A nanobody against a RelE/StbE family toxin

The site on this bacterial RelE/StbE family addiction module toxin poses a problem of mixed chemistry. Its mostly helical surface sets aliphatic side chains and tyrosines among arginines and glutamates, so a binder must cover nonpolar surface without stranding charges away from water. All structures and outcomes described here are computed rather than measured.

Target sequence: MAKYKLAYLHPAETDILGIVRFHAEQVGPASAREIYRSIREQIGRLQDFPMLGPIHPDPELAALNYRKLVLTKTYVAVYRLIDDTVTIYRVVNGKTDYPKLLK

Starting nanobody: QVQLVESGGGLVQPGGSLRLSCAASGFRVRFAHMTWVRQAPGKGPEWIAVISIFGDIRRTDSTKGRFTISRDNAKNTLYLQMTSLKPEDTALYYCAKLGLFNFAIEYRGPGTQVTVSS

Predicted complex (target, then binder):
């Protein structure tokens, strides 16, 4: 099975860095290391299984073929598969109204 | 905007020591993977050392432990401590900010020249 390409848009990288900084400052360096590893590991699975995240349940995102991957109990990735590339658009707290905040 | 400015190079005798500095602006070195690279005239770039976003350090074996990367997060500055310098260490030394996941150079400085000779 050929691996798909993986790309991060700048807003997604900024999101992840913000999460790592939050964990480093508010919980501790071990938490920051673990959240970075968990996010990277879960997103990396999309290179083998790009449809692992279902079509996003928000109607506007679904219409544009965005998918949602649950990364942790707290965080989700919003992404698309186009041709052979999985592009990560955002990484957000899944318990917020992020689809409304992203529009 | 991201900017990296190296300093501390110069002419030094074999066996001598230098400490290179890399002043960063536009981002926090604490939350970046940072590296030192050198390039001698007519040669390709040679990776020297990396310090990760978490403070983990990796160094090239070719310098045999003579060079140590470090950072001062309060001053937003990266360092390279060089000891027991040899003529083959003569090169342009530059620092760089690496991408969070691909470890590719995103930004680099103009470099500082280190010349080791009698």
């Amino acid at each position: 099975m050929a691996k798909y390409k993986l790309a991060y848009l700048h807003p997604a990288e900024t999101d992840i860095l913000g999460i790592v900084r939050f964990h480093a400052e508010q919980v501790g360096p071990a938490s920051a290391r673990e959240i970075y590893r968990s996010i990277r590991e879960q997103i990396g699975r999309l290179q083998d299984f790009p449809m692992l995240g279902p079509i996003h349940p928000d109607p506007e995102l679904a219409a544009l073929n965005y998918r949602k991957l649950v990364l942790t109990k707290t965080y989700v990735a919003v992404y698309r598969l186009i041709d052979d590339t999985v592009t990560i658009y955002r990484v957000v707290n899944g318990k917020t109204d992020y689809p409304k905040l992203l529009k | 905007q991201v900017q990296l400015v190296e300093s501390g190079g110069g002419l030094v005798q074999p066996g001598g020591s230098l400490r290179l500095s890399c002043a960063a602006s536009g981002f926090r070195v604490r939350f970046a993977h940072m590296t030192w690279v050198r390039q001698a005239p007519g040669k390709g770039p040679e990776w020297i050392a990396v310090i990760s976003i978490f403070g983990d350090i990796r160094r090239t074996d070719s310098t045999k432990g003579r060079f140590t990367i470090s950072r001062d997060n309060a001053k937003n500055t990266l360092y390279l401590q060089m000891t027991s310098l040899k003529p083959e260490d003569t090169a342009l030394y530059y620092c760089a900010k690496l991408g969070l996941f691909n470890f590719a150079i995103e930004y680099r400085g103009p470099g500082t020249q280190v010349t080791v000779s009698s």

Numbering runs sequentially along each chain and follows no antibody scheme. Each round mutates the parent sequence, meaning the best design so far, and is compared with it.

1. The mutation F103->W enlarges a CDR3 ring that only grazes target Y36 and R40. The prediction is essentially unchanged, and the parent sequence stays. Tryptophan merely brushes Y36, so its extra surface probably goes unused.

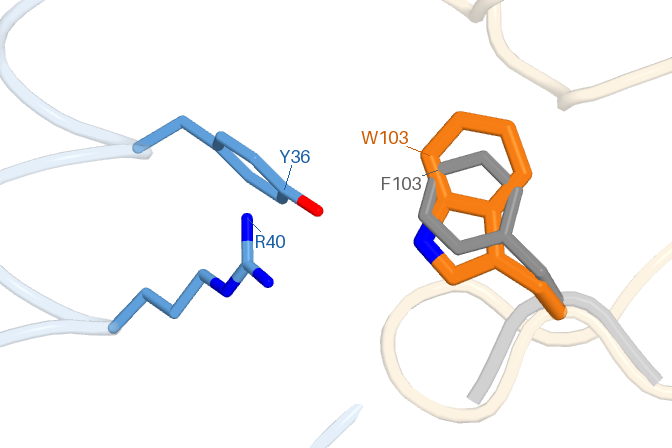
F103->W beside target Y36 and R40, with the old side chain gray, the new one orange and target residues blue. Only one of the repeated predictions is pictured each time, with dashes for its possible hydrogen bonds; some don't hold up in repeat predictions, and the text doesn't count them.

2. In CDR1, F31->W replaces a ring lying against target L17 and R21. The variant comes out far ahead in the prediction and becomes the parent sequence. W31 keeps both contacts and reaches A24, while binder H33 and I53 settle against target Y36, and binder F101 against I39. The larger indole plausibly covers more of the helix and adjusts how the whole nanobody sits.

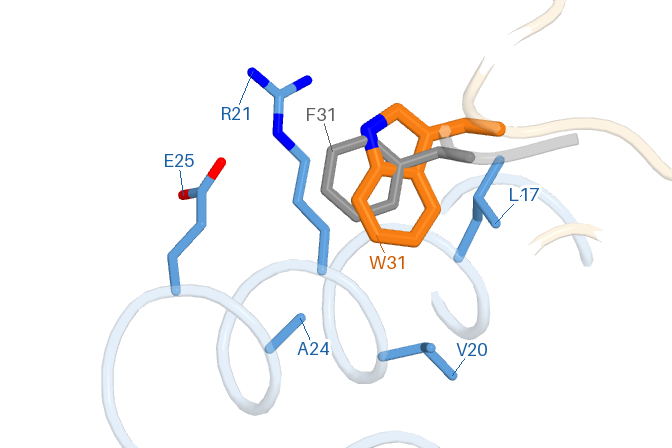
F31->W with target L17, R21 and A24.

3. F54->Y adds a hydroxyl to the CDR2 ring nestled among target V20, A32, R33 and Y36. This design falls far behind and is dropped. It has no reliable modelled pose, so the idea that this patch cannot accommodate a hydroxyl remains an inference.

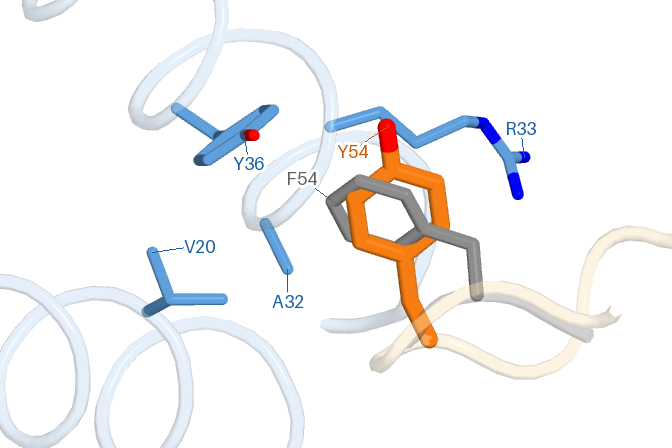
F54->Y with target V20, A32, R33 and Y36.

4. F54->N removes the same ring, and L100->V shortens a CDR3 leucine that touches target I16 and Y36 and hydrogen-bonds to Y36 through the backbone. The prediction puts the pair far behind. No dependable pose emerges; both mutations remove nonpolar surface, but their effects cannot be separated.

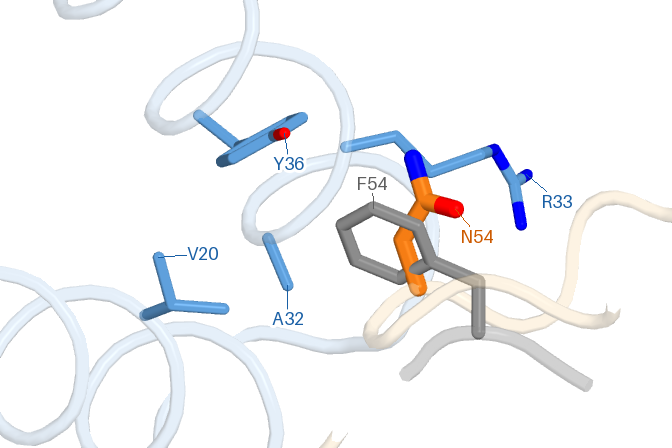
F54->N with target V20, A32, R33 and Y36.

5. F54->M puts a flexible chain where the ring meets target V20, A32, R33 and Y36. It comes out far behind. M54 retains A32 and R33, adding a backbone hydrogen bond to the latter, but loses V20 and Y36, and binder F101 leaves target I39. Hydrophobicity without the ring's shape appears insufficient.

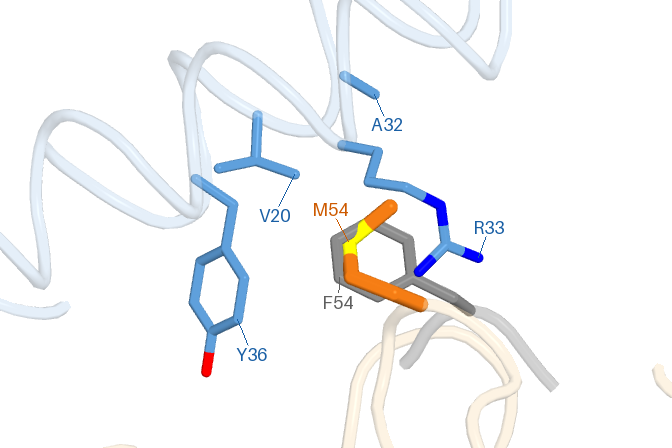
F54->M with target V20, A32, R33 and Y36.

6. F54->M is now paired with F101->L, which replaces a CDR3 ring touching target Y8, I16, Y36, I39 and R40. The parent sequence stays ahead in the prediction. M54 misses V20, and L101 keeps only Y8, I16 and R40. Round 5 suggests that methionine is the liability, though the contacts do not clearly explain why the pair suffers less.

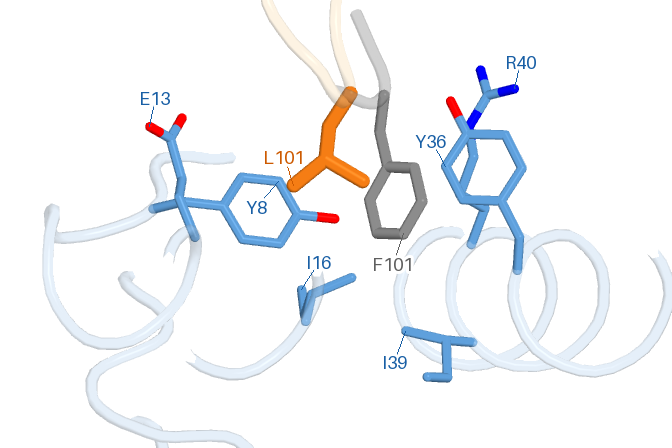
F101->L with target Y8, I16, Y36, I39 and R40.

7. F101->Q exchanges that same broadly contacting ring for an amide. The two designs come out level, so F101 stays. Glutamine rests on target Y8 and I16 and hydrogen-bonds to R40, with backbone bonds to E13 and R40. These polar contacts may offset lost packing, including that of binder H33 and I53 on target Y36.

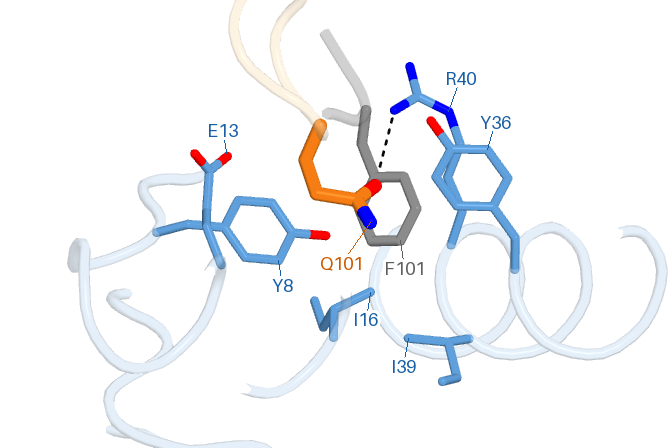
F101->Q with target Y8, E13, I16 and R40.

8. W31->V places a small branched residue where the indole spans target L17, R21 and A24. The variant finishes behind in the prediction. Valine reaches only L17, binder H33 leaves target Y36, and binder R30 sits near the similarly charged target R21. Reduced coverage is the likely cost, perhaps compounded by repulsion.

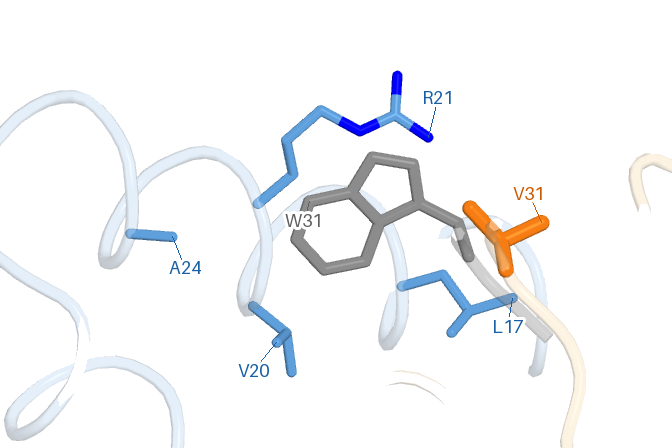
W31->V with target L17, R21 and A24.

9. F54->Q and F101->H make two positions more polar, the first facing target V20, A32, R33 and Y36, the second Y8, I16, Y36, I39 and R40. Together they land far behind, without a trustworthy pose. The earlier results cast suspicion on losing F54, but neither mutation is isolated.

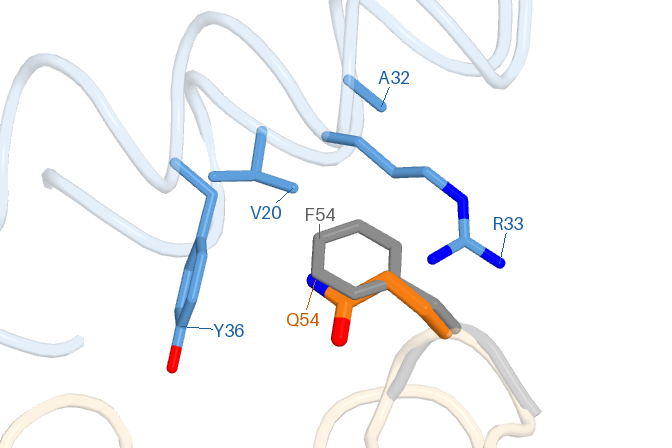
F54->Q, laid onto the earlier design's pose, with target V20, A32, R33 and Y36.

10. R30->S changes a CDR1 residue with no lasting target contact, while F101->L again replaces the ring spanning target Y8, I16, Y36, I39 and R40. The prediction shows a near tie, and neither is kept. S30 remains unengaged, and L101 holds all those partners except I39. Binder F103 gains target R40 as binder H33 and I53 lose Y36. Position 101 apparently need not be aromatic.

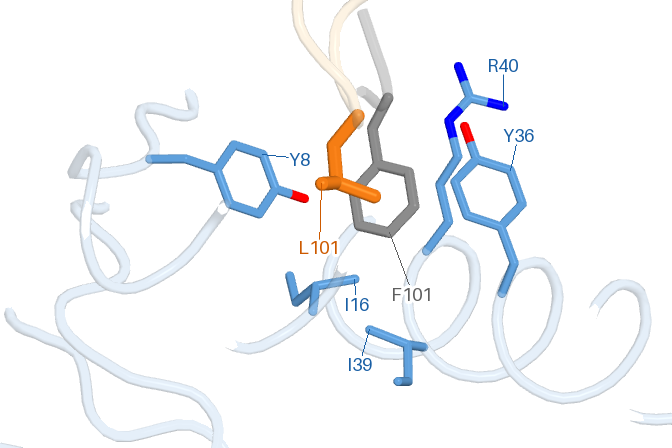
F101->L with target Y8, I16, Y36, I39 and R40.

11. W31->Y substitutes a phenol for the indole covering target L17, R21 and A24. It trails the parent sequence by a wide margin. Tyrosine touches and hydrogen-bonds to R21 but gives up L17 and A24, and binder H33 loses target Y36. The new bond seems a poor trade for nonpolar coverage.

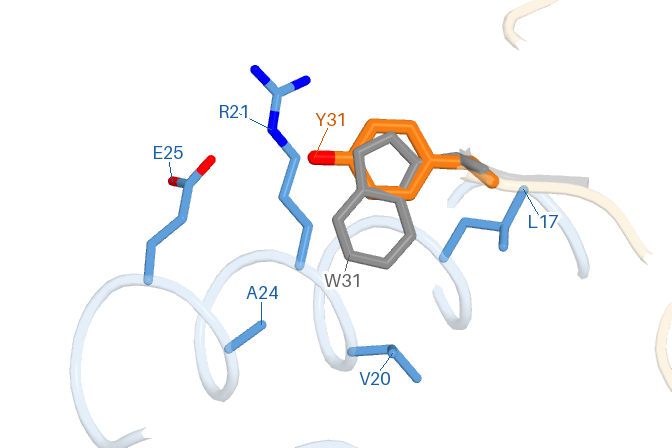
W31->Y with target L17, R21 and A24.

12. L100->N puts a polar residue of similar size in place of the leucine against target I16 and Y36. In the prediction it drops far behind. The backbone bond to Y36 survives while the packing disappears, suggesting that the nonpolar side chain itself matters.

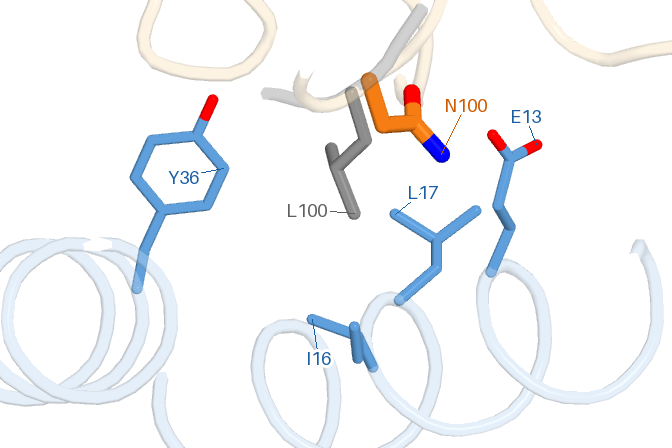
L100->N with target I16, L17 and Y36.

13. F101->M replaces the ring that contacts target Y8, I16, Y36, I39 and R40, at a position with a backbone bond to R40. Methionine comes out ahead and enters the parent sequence. It adds packing and a backbone bond to E13, although I39 is lost, as are the contacts of binder H33 and I53 with target Y36. Its flexibility may let the loop fit more closely.

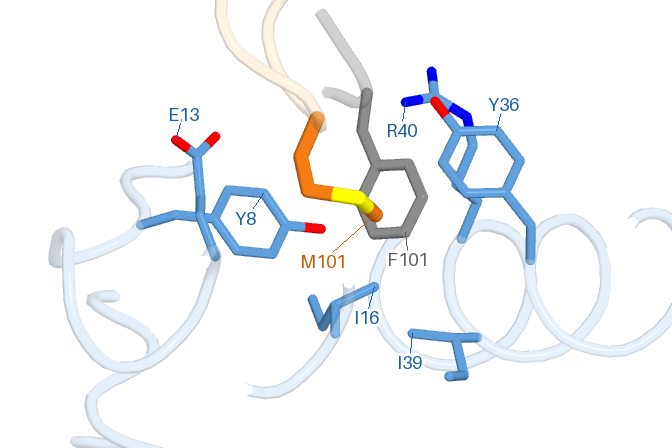
F101->M with target Y8, E13, I16, Y36 and R40.

14. G99->S and N102->T alter two CDR3 residues that scarcely reach target E13. The prediction places this variant ahead, and both mutations are carried forward. S99 hydrogen-bonds to E13, T102 lies against target Y8, and binder L100 gains a backbone bond to E13. Either mutation, or both, could account for the gain.

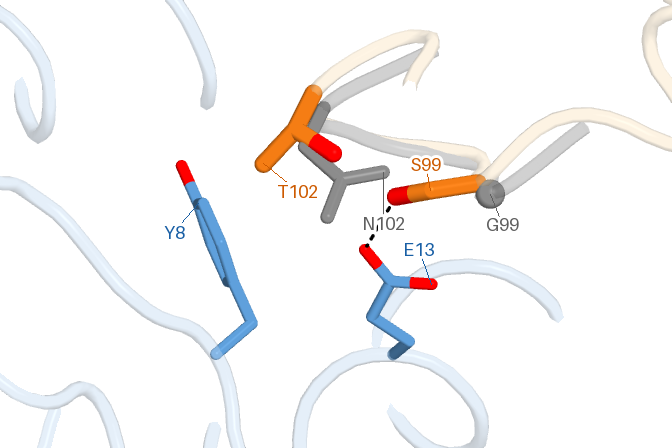
G99->S and N102->T with target Y8 and E13.

15. T102->V swaps a hydroxyl for a methyl on the residue touching target Y8. The outcome is about even, and threonine stays. Valine also meets Y8, so the hydroxyl seems dispensable. Binder S99 loses its bond to target E13 at no evident cost, which cautions against crediting that bond alone for round 14.

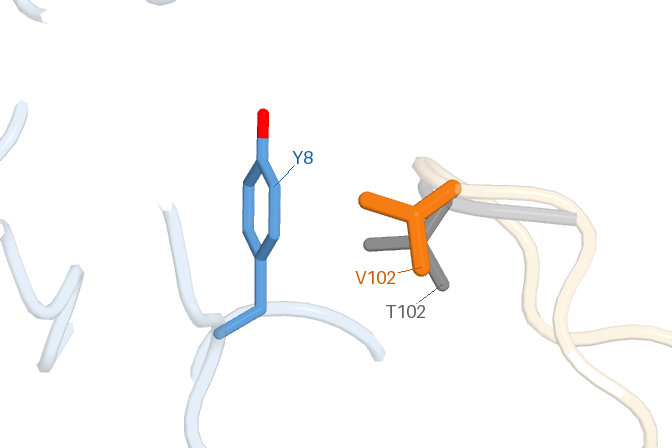
T102->V with target Y8.

16. L100->Y enlarges the leucine now set against target I16, L17 and Y36, and F103->M replaces the ring skimming Y36 and R40. This combination comes out far behind. Y100 keeps the packing partners but loses the backbone bond to E13, M103 makes no persistent contact, and binder W31 leaves target A24. Tyrosine's bulk may displace the binder, though F103->M could contribute.

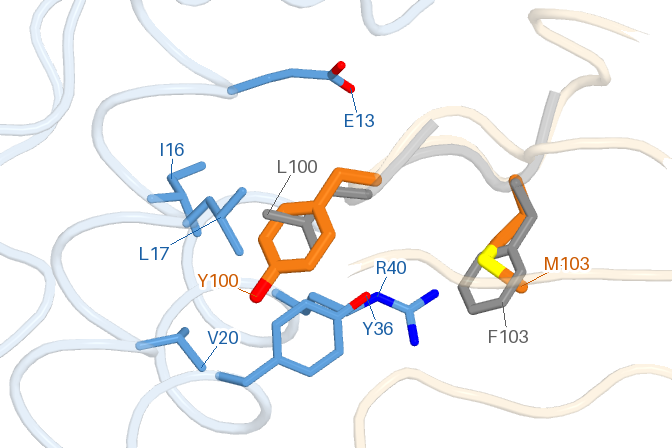
L100->Y and F103->M with target E13, I16, L17, Y36 and R40.

17. M101->I introduces branching where methionine touches target Y8, E13, I16, Y36 and R40. The variant ends up behind in the prediction. Isoleucine loses contact with E13 and Y36, and the backbone bonds from binder positions 100 and 101 to E13 disappear. A branch so near the backbone may hinder the loop's approach.

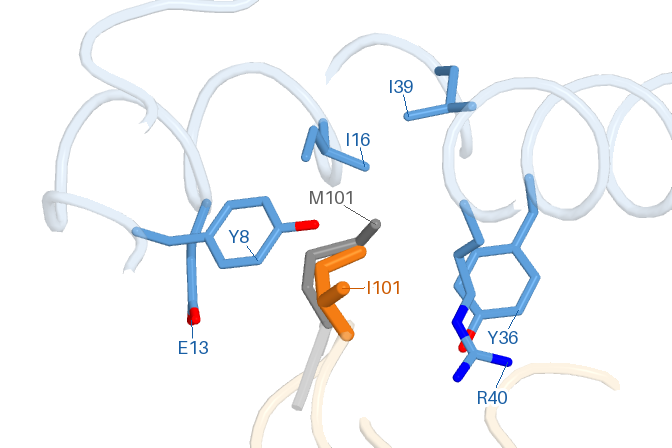
M101->I with target Y8, E13, I16, Y36 and R40.

The best design is that of round 14, carrying F31->W, G99->S, F101->M and N102->T. It comes out far ahead of the start in the prediction, and its interface is modelled with confidence.

Final sequence: QVQLVESGGGLVQPGGSLRLSCAASGFRVRWAHMTWVRQAPGKGPEWIAVISIFGDIRRTDSTKGRFTISRDNAKNTLYLQMTSLKPEDTALYYCAKLSLMTFAIEYRGPGTQVTVSS

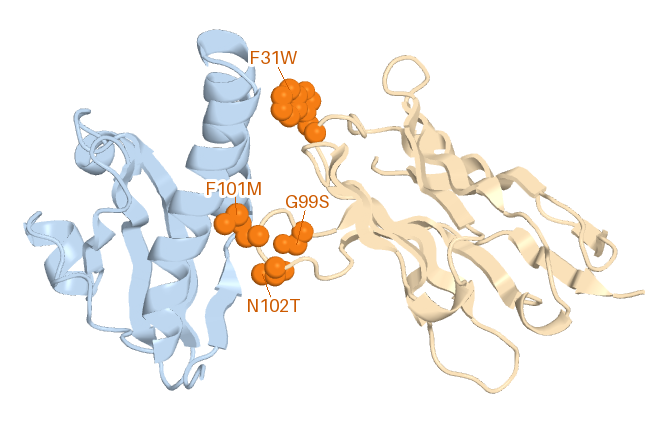
The final complex, with the target pale blue, the binder pale orange and side chains that differ from the start as orange spheres.

The predictions favor three nonpolar anchors on the binder: tryptophan at 31 across target L17, R21 and A24, phenylalanine at 54 among V20, A32, R33 and Y36, and leucine at 100 against I16, L17 and Y36. Binder position 101 is more permissive, with flexible, unbranched methionine preferred. Around it, serine at 99 paired with threonine or valine at 102 suits the surface formed by target E13 and Y8. Binder D56 forms a modelled salt bridge with target R33, and binder E106 lies near the like charge of E13, but neither is tested.

The predictions disfavor smaller or more polar residues at the anchors, and isoleucine at 101. Even the seemingly conservative change to tyrosine fares poorly at 31 and 54, where matching the shape of the nonpolar surface appears to count for more than offering a hydrogen bond.